# Tuning a minibinder against a bacterial kinase, substitution by substitution

A glutamine sat at the heart of this site, on a target helix flanked by leucines, prolines and histidines. The target was a non-specific serine/threonine protein kinase from the Bacteroidota/Chlorobiota group, possibly just one domain of it, and the binder had 83 residues. All structures and effects on binding were computed by a model, not measured.

Target sequence: MSDPLLQLKKVIDALYPVPPADWEAFAGFWKPFTAKRKEVLTQAGEAEKYLYFVVEGVQRVFYYDEQNREATLVFTYAPSFGGVLDAFLLQQPSRYYYETLTPSVFLRAPAPELLALINQRSTLSYMIRQGLTNTLSGVLERLVELQCYSSEEKFKKLLQRSPHILQLVPHKYLANYLGIEATNFSKLINKVKI

Starting binder: MSASGRVVAQAGDLVVREVPSEGGRKFRVEYRGKSFDIRASEEFLERRLEKLLEQEWDLEEIAEFFEDMAYLSSSYRELLLEE

That glutamine was the target's Q167, and the binder's R48, W57, F65 and L80 gathered around it. The binder's first helix and the following loop reached the target's T102, P103 and R37. Its second helix ran past the target's H171 and I189, and its third lay against P163 and H164. Each design was built from, and compared with, the best one so far, called the parent.

## 1. L to R at position 80

In the binder's third helix, L to R at position 80 had a strongly negative predicted effect. The leucine had packed against the target's H164 and Q167, with its backbone hydrogen bonded to Q167, whereas the arginine only grazed Q167. The binder's Q55, D68 and M69 lost contacts too. A long, charged side chain was probably a poor replacement for compact hydrophobic packing.

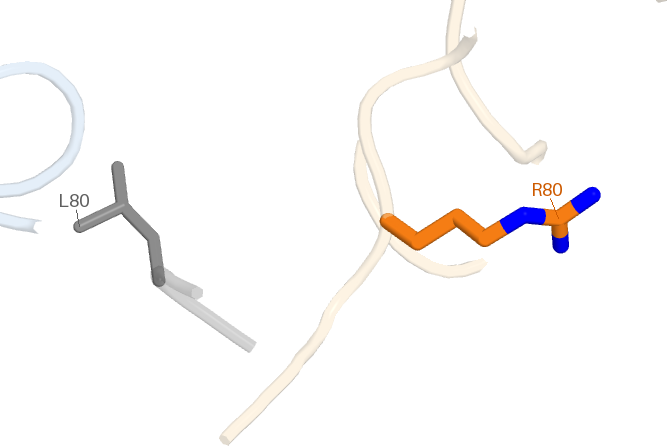
L to R at position 80, with the old binder laid onto the new pose and no target residue near enough to draw; close-ups show old side chains in gray, new ones in orange and target residues in blue. Only one of the repeated predictions is pictured each time, with dashes for its possible hydrogen bonds; the description keeps to bonds found in a majority of the models.

## 2. E to P at position 61 and M to K at position 69

With E to P at position 61 and M to K at position 69, both in the second helix, the design was far less likely to bind, by the model. No reliable pose emerged. E61 had formed salt bridges with the target's R37 and K172, and M69 had packed on the target's L166. Proline removes the charge and can disrupt a helix, while lysine brings charge to a greasy contact, so either could have been responsible.

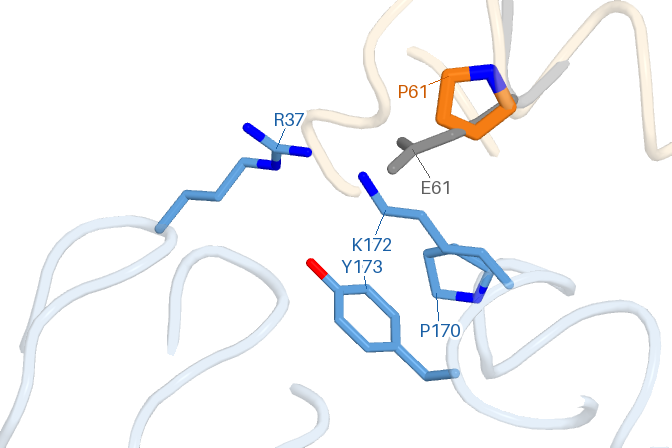
E to P at position 61, laid onto the parent's pose, near target R37, P170, K172 and Y173.

## 3. E to T at position 61

On its own, E to T at position 61 had a large negative predicted effect. The model could not place this binder with confidence either. Threonine is neutral and cannot replace salt bridges to the target's R37 and K172, which suggested that this basic patch needed an acidic partner.

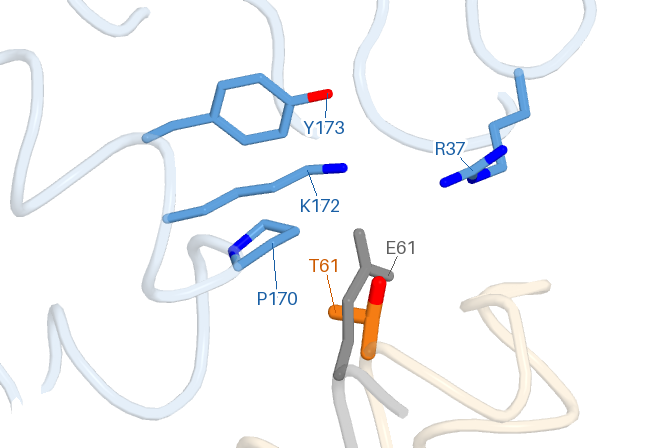
E to T at position 61, with target R37, P170, K172 and Y173.

## 4. S to K at position 73

For S to K at position 73, in the loop after the second helix, the predicted effect was negative. The serine had used both backbone and side chain to hydrogen bond with the backbone of I194, the target's terminal residue. The lysine made a backbone hydrogen bond to the target's I189 instead, and the binder's Y71 stopped packing there. The bulkier residue may have displaced the loop, at a cost that new packing elsewhere did not cover.

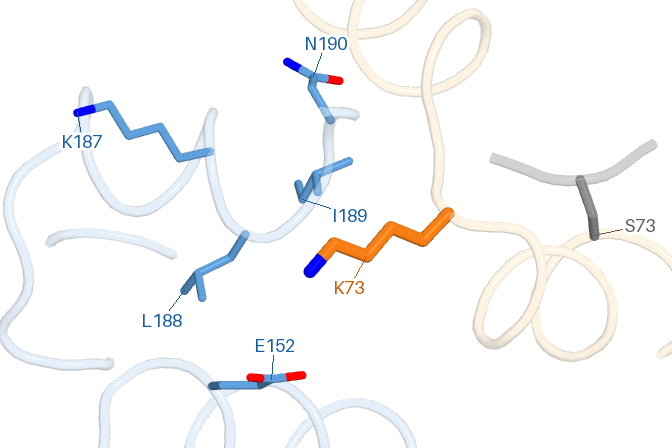
S to K at position 73, with the old binder laid onto the new pose, near target E152, K187, L188, I189 and N190.

## 5. Y to N at position 76

Changing Y to N at position 76, in the third helix, made the design much less likely to bind, by the model. The tyrosine had packed on the target's L166 and hydrogen bonded to the backbone of P163. Asparagine kept no steady contact, presumably lacking the reach and the ring for those jobs. The pose shifted, and the binder's R48 and E56 lost their hydrogen bonds to the target.

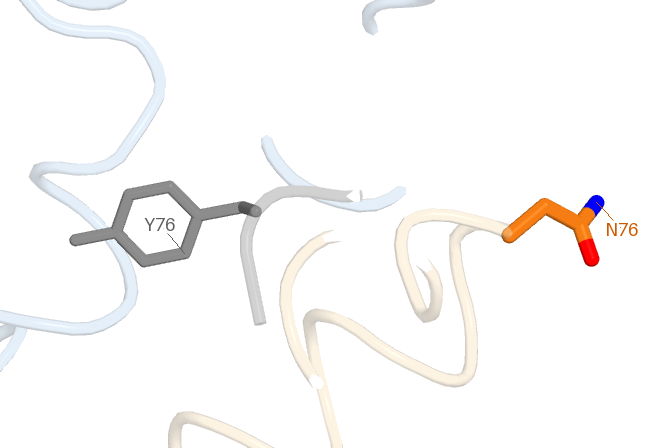
Y to N at position 76, with the old binder laid onto the new pose and no target residue near enough to draw.

## 6. E to D at position 64 and L to R at position 80

Pairing E to D at position 64, in the second helix, with L to R at position 80 gave a negative predicted effect. E64 had packed on the target's H171, which the aspartate only brushed, and the arginine sat loosely by the target's P163, H164 and Q167. The setback was milder than with the arginine alone, hinting that the aspartate softened it, though the contacts did not show how.

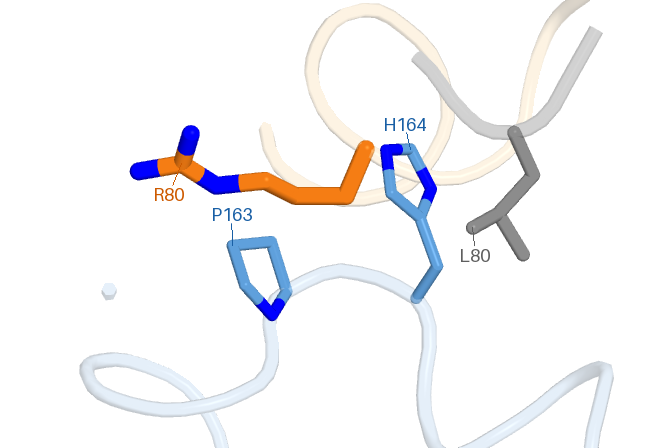
L to R at position 80, with the old binder laid onto the new pose, near target P163 and H164.

## 7. E to G at position 56

The predicted effect of E to G at position 56, in the loop after the first helix, was sharply negative. The glutamate had packed on the target's P103 while its backbone hydrogen bonded to R37, and the variant had no dependable pose. Glycine could still make a backbone bond, so lost packing or a floppier loop seemed the likelier cause.

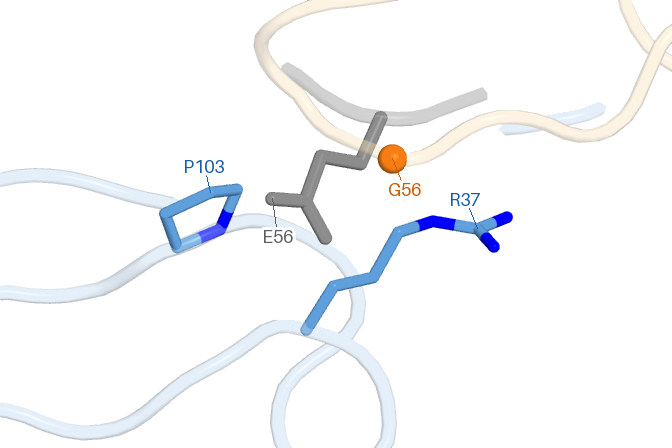
E to G at position 56, with target R37 and P103.

## 8. L to E at position 80

By the model, L to E at position 80 left the design far less likely to bind. The glutamate packed on and hydrogen bonded to the target's Q167 but gave up leucine's contact with H164. The binder's M69 also came off the target's L166, as in design 1. Both charges had now fared badly here, pointing to a preference for an uncharged side chain.

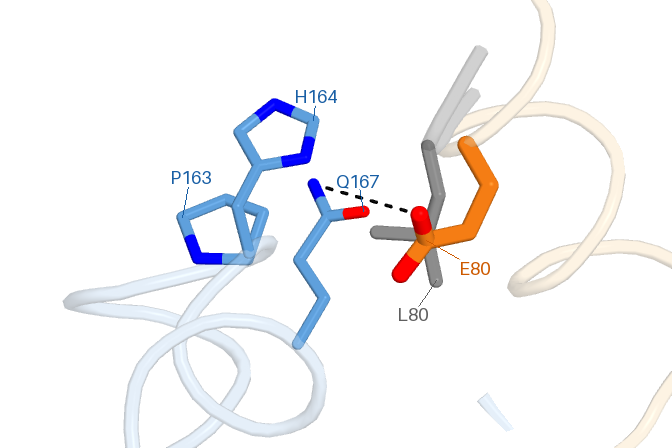
L to E at position 80, with target P163, H164 and Q167.

## 9. E to K at position 56 and L to F at position 80

Together, E to K at position 56 and L to F at position 80 had a strongly negative predicted effect. The model found no trustworthy pose. Lysine put a positive charge near the target's R37, and phenylalanine may have been too bulky beside the target's H164 and Q167, but their contributions could not be separated.

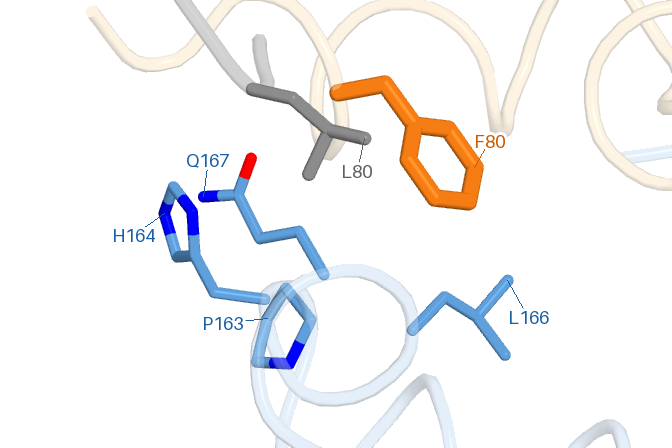
L to F at position 80, laid onto the parent's pose, near target P163, H164, L166 and Q167.

## 10. E to D at position 61

For E to D at position 61, the predicted effect was positive. The aspartate gave up the salt bridge to the target's R37, kept the one to K172, and packed on K172 as well as P170. Unlike threonine or proline it preserved the negative charge, and its shorter side chain may have fitted more snugly. This design became the parent.

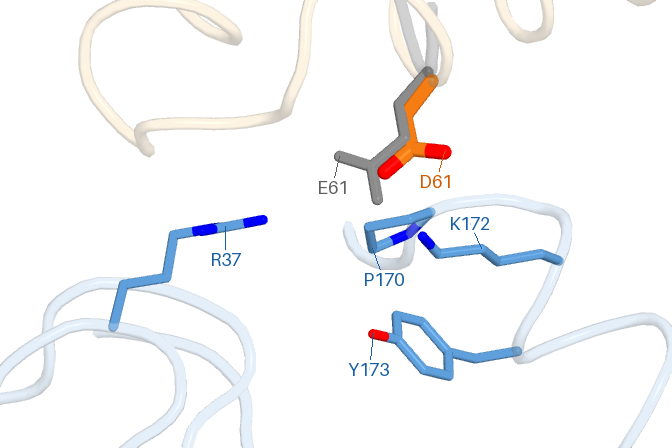
E to D at position 61, with target R37, P170, K172 and Y173.

## 11. E to D at position 64 and L to F at position 79

Combining E to D at position 64 with L to F at position 79, in the third helix, made the design more likely to bind, by the model. The aspartate still packed on the target's H171. Where leucine had met only the target's H164, phenylalanine also covered P163, and aromatic rings often sit well against proline and histidine. The binder's F65, D68 and Y71 each shed some packing. Neither substitution was tested alone, so the credit went to the pair, and both joined D61 in the new parent.

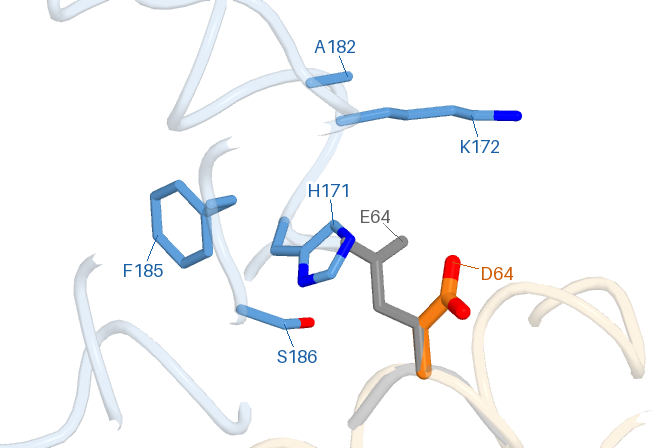
E to D at position 64, with target H171, K172, A182, F185 and S186.

## 12. R to L at position 48 and Q to S at position 55

In the first helix, R to L at position 48 plus Q to S at position 55 had a large negative predicted effect. No convincing pose remained. R48 had hydrogen bonded to the target's Q167, which a leucine side chain cannot do. Q55 had packed on and hydrogen bonded to the target's T102, perhaps beyond serine's reach. Either loss might have been enough.

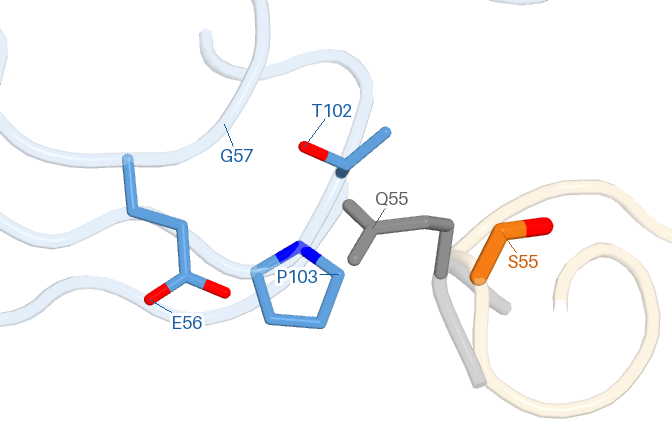
Q to S at position 55, laid onto the parent's pose, near the target's E56, G57, T102 and P103.

## 13. Y to P at position 71

With Y to P at position 71, late in the second helix, the model judged the design much less likely to bind. Proline packed on the target's N190 just as tyrosine had, so the local contact explained little. Farther away, the binder's W57 lost the target's Q167 and L168, and D64 lost H171, while other contacts formed. Proline may have distorted the helix and unsettled the wider interface.

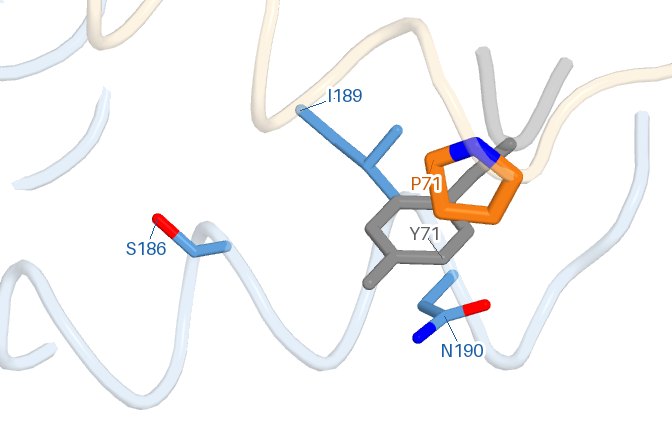
Y to P at position 71, with target S186, I189 and N190.

## 14. R to H at position 48 and D to W at position 58

The pairing of R to H at position 48 with D to W at loop position 58 was strongly negative in its predicted effect. The binder's placement became uncertain. In the parent, R48 hydrogen bonded to the target's Q167 and D58 formed a salt bridge with the target's R37. Histidine has less reach than arginine and tryptophan has no charge, so both substitutions were suspects.

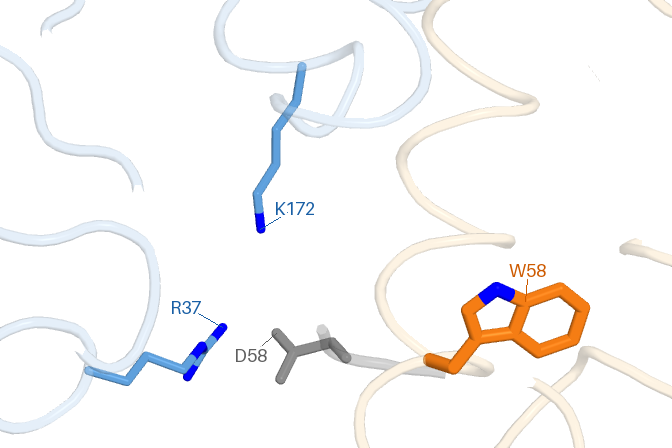
D to W at position 58, laid onto the parent's pose, near target R37 and K172.

## 15. W to I at position 57

Swapping W to I at position 57, in the same loop, left the design far less likely to bind, by the model. The tryptophan had spread across the target's Q167, L168, V169 and P170, and without it the model settled on no clear pose. Isoleucine is also hydrophobic, so the size and flat shape of the ring probably mattered.

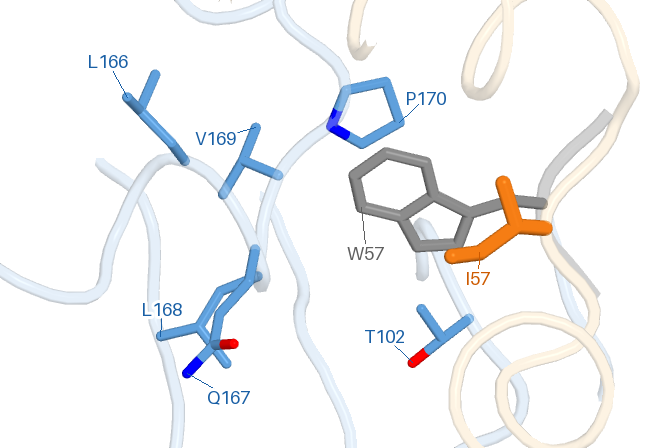
W to I at position 57, laid onto the parent's pose, near target T102 and L166 through P170.

## 16. E to D at position 56 and Y to L at position 76

Making E to D at position 56 alongside Y to L at position 76 had a strongly negative predicted effect. The aspartate lost the target's P103 and scarcely met R37. Leucine, unable to make tyrosine's hydrogen bond to the target's P163, packed instead on F155, I189, V192 and I194. As in design 5, the pose shifted and the binder's R48 lost Q167, though here either substitution could have contributed.

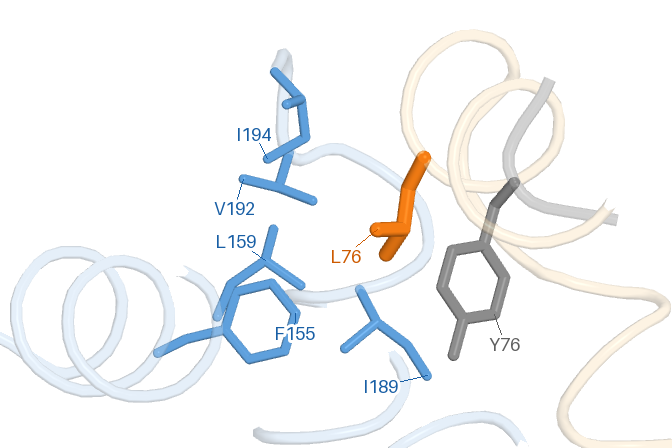
Y to L at position 76, with the old binder laid onto the new pose, near target F155, L159, I189, V192 and I194.

## What the predictions favored

Design 11 was the best overall, carrying E to D at positions 61 and 64 and L to F at position 79. By the model it was far more likely to bind than the starting binder, and its interface was predicted with confidence.

Final binder: MSASGRVVAQAGDLVVREVPSEGGRKFRVEYRGKSFDIRASEEFLERRLEKLLEQEWDLEDIADFFEDMAYLSSSYREFLLEE

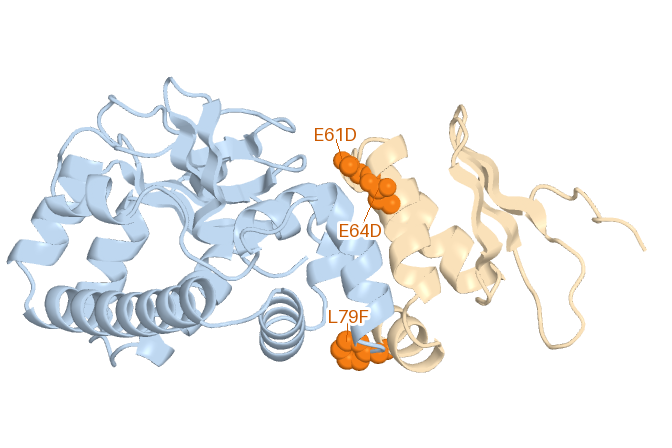
The final complex, with the target in pale blue, the binder in pale orange and the side chains that differ from the start as orange spheres.

The predictions favored a broad aromatic at binder position 57, lying across the target's Q167 to P170, and tyrosine at 76, combining packing on L166 with a hydrogen bond to P163. Position 61 needed an acid facing the target's K172, with aspartate ahead of glutamate. Glutamate at 56, a small serine at 73 and leucine at 80 outperformed the alternatives tried.

Aspartate at 64 and phenylalanine at 79 were favored as a pair. The binder's R48, Q55, D58 and M69 were only changed alongside other residues, so the case for keeping them was less direct. F65 and D68 held the middle of the interface but went untested.

The model argued against either charge at binder position 80, a neutral residue at 61, glycine at 56, lysine at 73, proline in the second helix, and smaller side chains in place of the rings at 57 and 76.